The target is a YbhB/YbcL family Raf kinase inhibitor-like protein.

Target sequence: MKLTSPAFAHNGAVPSEFTCDSSDVSPPLTISDVPSNAKSLVLIMDDPDAPVGTWDHWIVFNIPPSAKEIAKGTEPKGTAGKNSWGRTGYGGPCPPSGTHRYFFKLYALDTQLNLPEGSAKKDLLVSPSHEVLKNFVPKSKIGVRQLKDQSDA

Starting minibinder sequence: GIMDKVEWNYEIIEKKDGNSKSVLVILDVIIKEDLTDEDYKEVEKNAKEFAKQIRRRSIVDDKRFKKAKWTFTIKYGKNNIIATLSVSVN

Predicted structure:
Amino acid sequence: MKLTSPAFAHNGAVPSEFTCDSSDVSPPLTISDVPSNAKSLVLIMDDPDAPVGTWDHWIVFNIPPSAKEIAKGTEPKGTAGKNSWGRTGYGGPCPPSGTHRYFFKLYALDTQLNLPEGSAKKDLLVSPSHEVLKNFVPKSKIGVRQLKDQSDA
Amino acid sequence: GIMDKVEWNYEIIEKKDGNSKSVLVILDVIIKEDLTDEDYKEVEKNAKEFAKQIRRRSIVDDKRFKKAKWTFTIKYGKNNIIATLSVSVN
Repeated sequence: MKLTSPAFAHNGAVPSEFTCDSSDVSPPLTISDVPSNAKSLVLIMDDPDAPVGTWDHWIVFNIPPSAKEIAKGTEPKGTAGKNSWGRTGYGGPCPPSGTHRYFFKLYALDTQLNLPEGSAKKDLLVSPSHEVLKNFVPKSKIGVRQLKDQSDA
Repeated sequence: GIMDKVEWNYEIIEKKDGNSKSVLVILDVIIKEDLTDEDYKEVEKNAKEFAKQIRRRSIVDDKRFKKAKWTFTIKYGKNNIIATLSVSVN
């Protein structure tokens, strides 16, 4: 399973359009090679470099395994999860200082998750079905970097 | 790092006072094992970065937060003993 973006390369700089420095819209994403036994997908964007531990920016689960394209500024079909700010939807890179790494991570599951809208990452991980998440190894991910906005200096 | 030595919780409290806003951010640091002086310096550094993160995102979401009064407080807790140390960042 592969996750890419037409807007940036793995380990590349993220265009400001997708960050708090500009319009803060979600980037376009492309999904390919989904395992034929997948029943749903989970998309998690997070920042491991955040000052108080990994910070979740975007969580969507129960995405159809047939998903191929996610258009710029849209959410994939599925159920919206709660990010670390306590809300659903995309929140772009917004580092307080320096350069942070951001990861778009895609997981394939052999089931749907019986969880409501607004569920947090921890709720997804302790679900009985998340055992398959660990066995569906590719963690397909795009690492990107965001520099601090100079206007906040 | 200190990530294995502490647990972080936070709370954000907004108040409206006429046309202005006051925001109190409380960062609760639960100490799991004894911290060195260097560990406390790292906690304070991360707390200051957290304060910048919360303020910056809030201003992006609503520009009125730029003129708000911001107060950031760190609270330390360990094994049913709570020591409070307040740090203000404006």

All structures and outcomes described here are computed predictions, not laboratory measurements.

The first mutant carries Arg57Gln in the binder's first helix. In the starting design, our initial baseline, Arg57 forms a salt bridge with target Asp24, rests against Trp85 and hydrogen-bonds to the Gly92 backbone, although it lies near the target's like-charged Arg87. At first pass, the prediction is that Arg57Gln hurts binding. The mutant has no reliably modelled pose, but neutral glutamine cannot form the salt bridge, a likely cost.

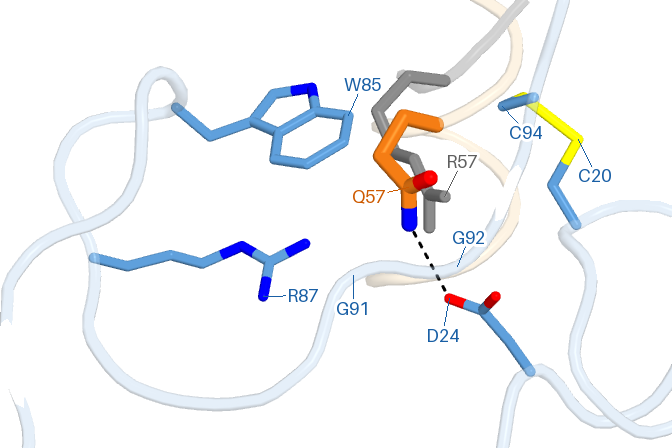
Arg57Gln is shown with the old side chain in gray, the new one in orange and target residues, including Asp24, Trp85 and Arg87, in blue. These views use one predicted model apiece and draw its polar contacts as dashes; the discussion ignores those that don't recur across predictions.

Trp8Gly alters the binder's first strand, where the tryptophan lies against target Val52. This replacement within the binding region is predicted to disfavor binding strongly. No dependable complex emerges. Glycine removes a broad nonpolar surface and may also loosen the strand.

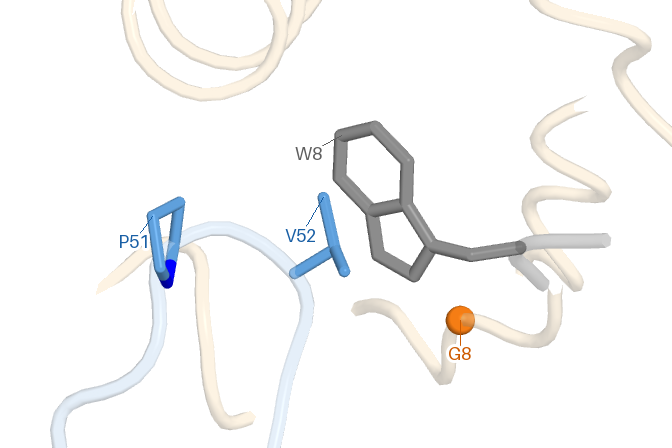
Trp8Gly is shown beside target Pro51 and Val52.

Phe50Ile replaces a helix residue that touches target Pro51, Val52 and Trp55. The binder bearing it is expected to stick far less well than the baseline. Its placement is uncertain, but since isoleucine is also hydrophobic, the ring's reach and flat shape probably matter.

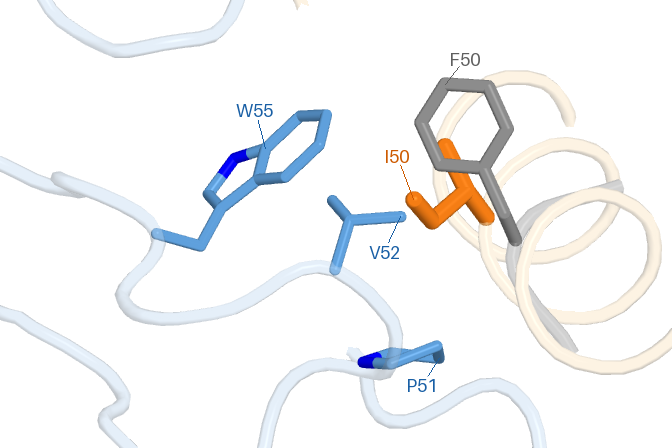
Phe50Ile is shown with target Pro51, Val52 and Trp55.

Gln53Ile acts one helical turn along, where glutamine meets target Pro51 and Pro96. Under this replacement, predicted affinity moves sharply downward. The new contacts cannot be assigned with confidence. Isoleucine branches close to the backbone and may be too wide at its base, or too short, for this site.

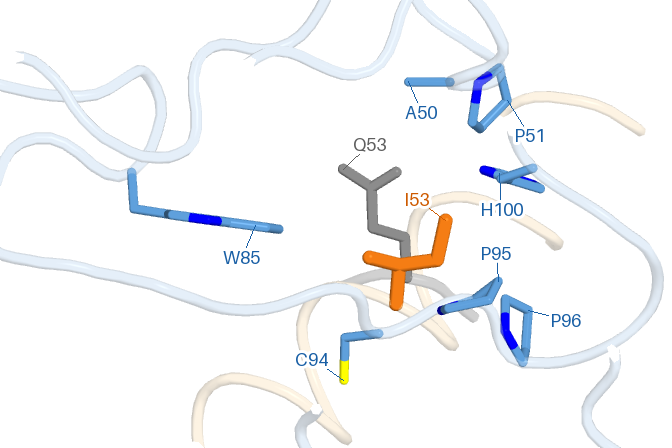
Gln53Ile is shown among target Pro51, Trp85, Cys94 and Pro96.

Arg57Asp reverses the charge of the binder residue paired with target Asp24. Following this replacement, the complex shows greatly impaired binding in the prediction, and no trustworthy pose. Repulsion from Asp24, added to loss of the salt bridge, would explain why aspartate fares worse than glutamine.

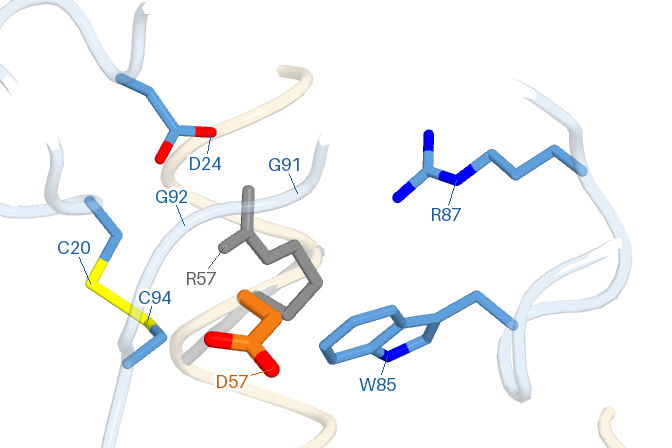
The Arg57Asp mutant is laid onto the baseline pose, near target Asp24, Trp85 and Arg87.

Val60Asp puts a carboxylate where the binder's valine touches target Cys20. A first reading of the prediction suggests that it hurts binding severely. The geometry is unresolved, but an acid plausibly suits neither the nonpolar cysteine contact nor the nearby target Asp24.

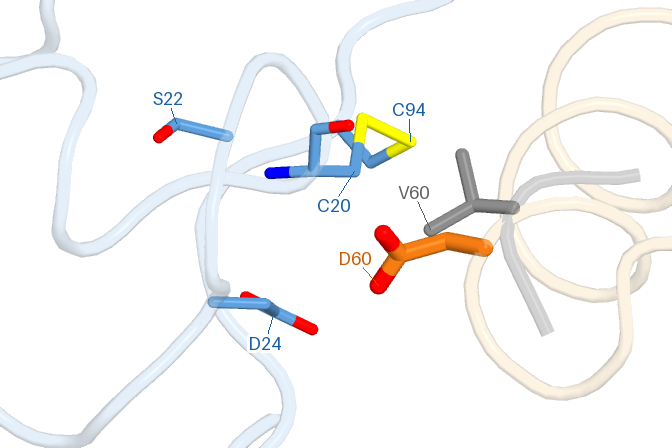
Val60Asp is shown with target Cys20, Ser22, Asp24 and Cys94.

Glu49Lys changes a helix residue that leans on target Pro51 and hydrogen-bonds to Ser97. Lysine in this part of the interface is predicted to disfavor binding, so the starting design remains the baseline. There is no reliable pose to inspect, though lysine cannot accept a hydrogen bond from serine as glutamate can.

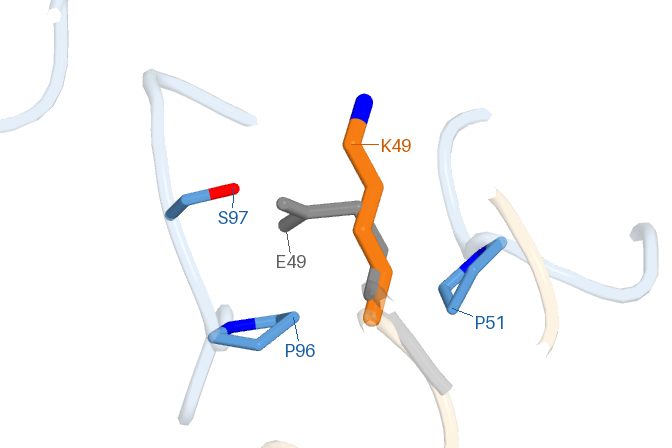
Glu49Lys is shown beside target Pro51, Pro96 and Ser97.

Gln53Met returns to the binder's glutamine against target Pro51 and Pro96. The binder bearing it is predicted to stick better than the baseline, and takes over that role. Met53 keeps both prolines and also reaches target Trp55 and Trp85, while binder Leu27 and Lys52 lose touch with target Val52 and Pro96, respectively. Given the isoleucine result, hydrophobicity alone seems insufficient: a long, flexible, unbranched chain is probably what gives access to the tryptophans.

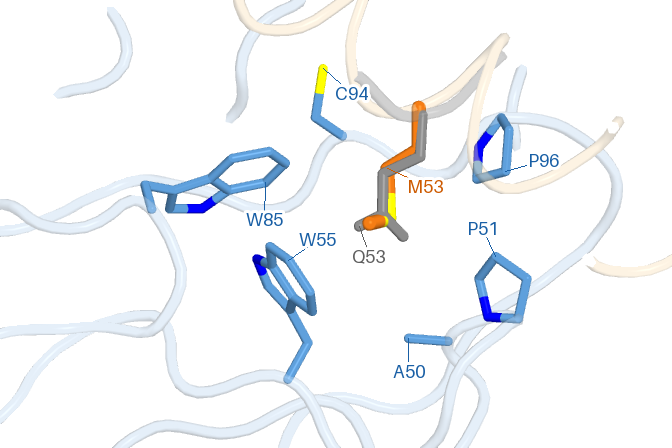
Gln53Met is shown among target Pro51, Trp55, Trp85 and Pro96.

Val60Ala, made on the Met53 baseline, shortens the side chain touching target Cys20. Under this replacement, computed affinity hardly moves, and valine is retained. Alanine still reaches Cys20, suggesting that a small nonpolar group is enough.

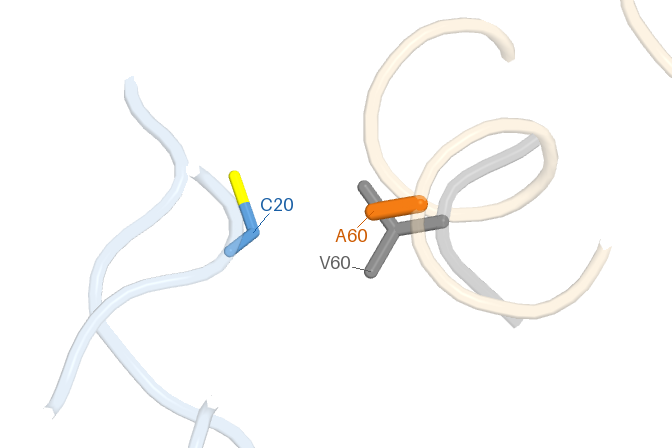
Val60Ala is shown next to target Cys20.

Arg56Tyr replaces a helix arginine that forms a salt bridge with target Asp21, hydrogen-bonds to the Pro95 backbone and lies along Cys20, Cys94 and Lys148. Following the replacement, the modelled complex shows impaired binding. Tyrosine keeps only the Cys94 contact, and binder Phe50 parts from target Pro51. The ring apparently cannot make up for arginine's charge and hydrogen bonding.

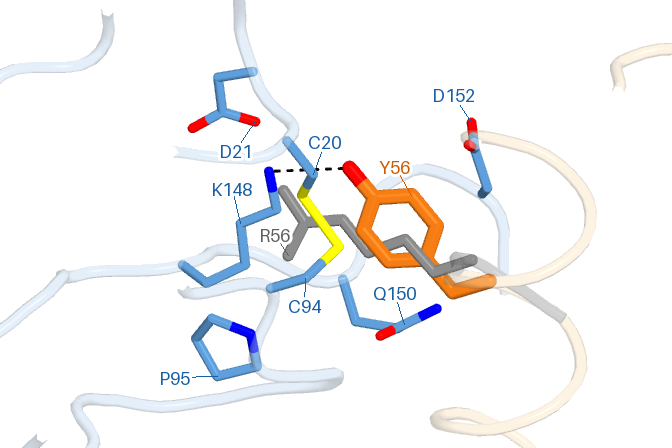
Arg56Tyr is shown with target Cys20, Asp21, Cys94, Pro95 and Lys148.

Glu49Asn shortens and neutralizes a binder residue that now touches target Pro51 and Pro96 and hydrogen-bonds to Ser97. On a quick look at the prediction, it seems to hurt binding greatly. Asn49 touches only Pro51. Although its amide can form hydrogen bonds, it is probably too short to reach the serine or Pro96.

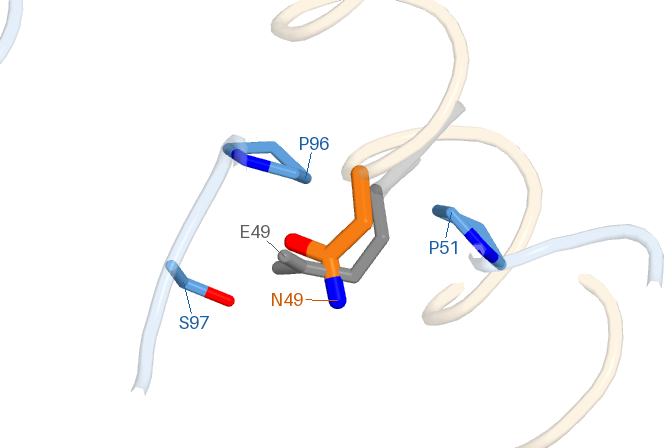
Glu49Asn is shown beside target Pro51, Pro96 and Ser97.

Glu49Arg offers the same target prolines and serine a long, positive side chain. This interface replacement disfavors binding in the model. Arginine also keeps only Pro51, while binder Asn46 loses its hydrogen bond to that proline's backbone and binder Phe50 no longer touches it. Neutral asparagine fares worse still, so charge reversal is unlikely to be the whole explanation. The site seems to need both length and a hydrogen-bond acceptor.

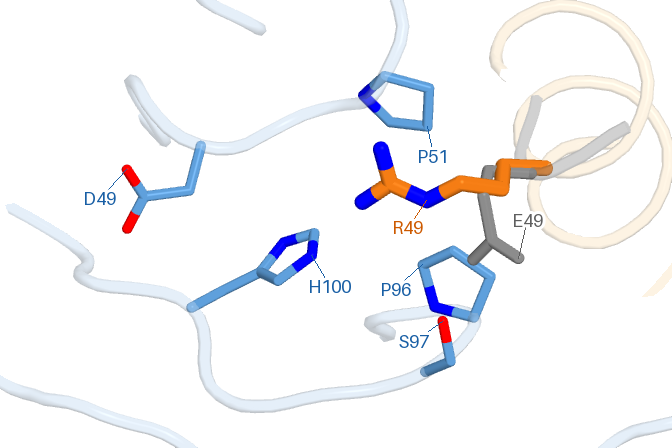
Binder Glu49Arg is shown with target Asp49, Pro51, Pro96, Ser97 and His100.

Arg57Lys conserves the charge of the binder residue that pairs with target Asp24 and rests on Trp85. The binder bearing it is expected to stick less well than the baseline. Lysine keeps both interactions, adds target Cys94 and stays near target Arg87. Elsewhere, binder Leu27 regains target Val52, and binder Met53 loses target Pro51. These contacts do not clearly explain the decline, though arginine's flat guanidinium group may fit better beside the tryptophan.

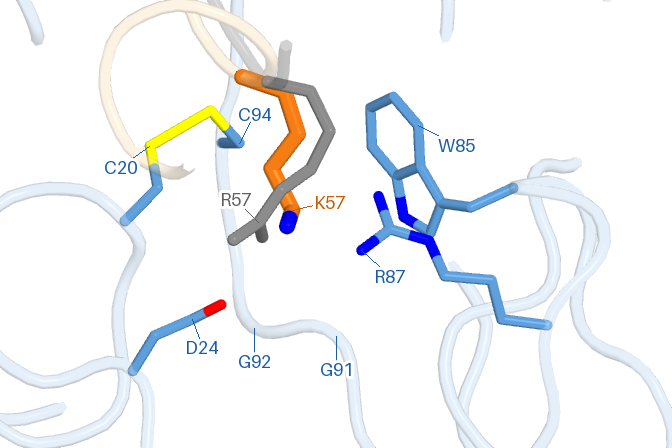
Arg57Lys is shown among target Asp24, Trp85, Arg87 and Cys94.

Val60Glu exchanges the binder's valine at target Cys20 for the longer of the acidic residues. Under this replacement, predicted affinity moves downward. Glutamate still touches Cys20, so lost contact is not the evident cause. With alanine tolerated and both acids penalized, negative charge near target Asp24 is the likelier difficulty.

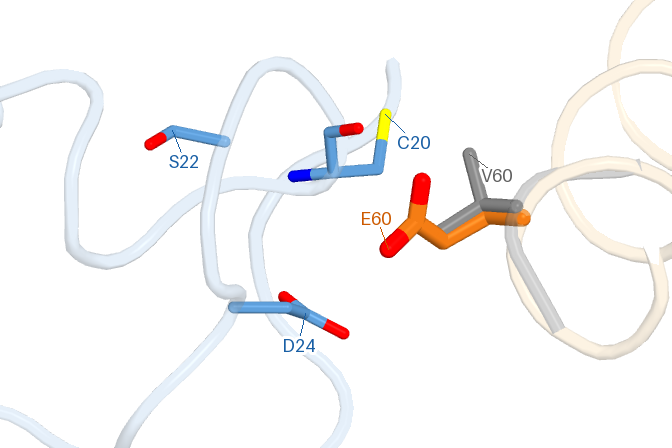
Val60Glu is shown with target Cys20, Ser22 and Asp24.

Val25Gly removes a side chain on the binder's second strand that has no persistent contact with the target. Following this replacement, the complex shows greatly improved predicted binding, and Gly25 joins Met53 in the baseline. Glycine makes no lasting target contact either. However, binder Tyr10 now lies against target Val52 and Ser84, and trades its hydrogen bond to the Ser84 backbone for one to the side chain, while binder Phe50 loses target Pro51. The effect appears indirect: removing valine may let the neighboring first strand settle against the target.

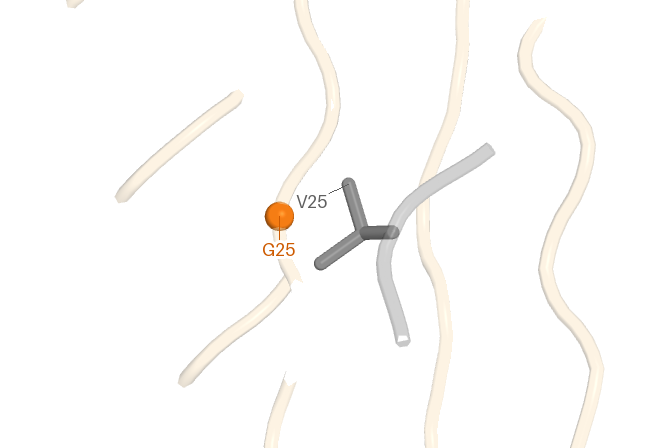
Val25Gly is shown with no target residue close enough to be drawn.

Ile12Phe enlarges a first-strand residue that, in this baseline, rests against target Trp55 and Trp85. At first pass, it is predicted to hurt binding severely, and isoleucine stays. Phe12 holds no steady contact with the target, binder Tyr10 loses target Ser84, and binder Glu14 loses a salt bridge with target Arg87. Binder Phe50, Met53 and Ile54 gain contacts with target Pro51, Trp85 and Trp55, respectively, but these do not compensate. The ring probably disturbs the seating of the strand.

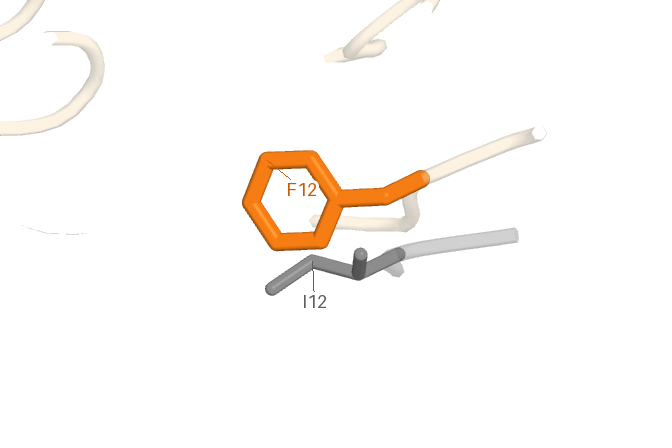
Ile12Phe is shown with the old binder laid onto the new pose and no target residue near enough to be drawn.

The best design overall carries Val25Gly and Gln53Met. Its interface is modelled with confidence, and it is predicted to bind far better than the starting design.

Final sequence: GIMDKVEWNYEIIEKKDGNSKSVLGILDVIIKEDLTDEDYKEVEKNAKEFAKMIRRRSIVDDKRFKKAKWTFTIKYGKNNIIATLSVSVN

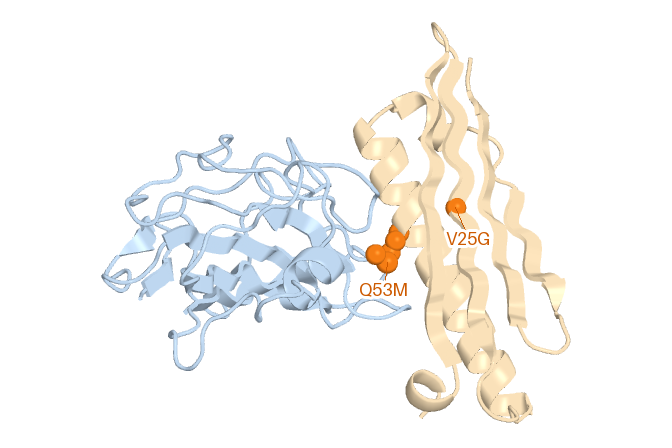
The whole final complex is shown with the target in pale blue, the binder in pale orange and the Val25Gly and Gln53Met replacements as orange spheres.

The predictions favor a binder that covers the target's nonpolar Pro51, Val52, Trp55, Trp85 and Pro96 with side chains of matching shape. The binder's helix supplies an aromatic ring at position 50 and a flexible methionine at 53. Its first strand supplies Trp8, Tyr10 and the compact Ile12, apparently helped by glycine at 25.

Around this patch, they favor binder arginines at 56 and 57, facing target Asp21 and Asp24, and glutamate at 49, reaching target Ser97. Valine or alanine serves at binder position 60. Binder Glu14 and Asp61 pair with target Arg87, and binder Asn46 hydrogen-bonds to the target's Pro51 backbone, although no mutant tests these directly.

The binder changes predicted to be worth avoiding are glycine at 8, phenylalanine at 12, isoleucine at 50 or 53, a short amide or a base at 49, an acid at 60, and loss of either arginine, even to lysine at 57.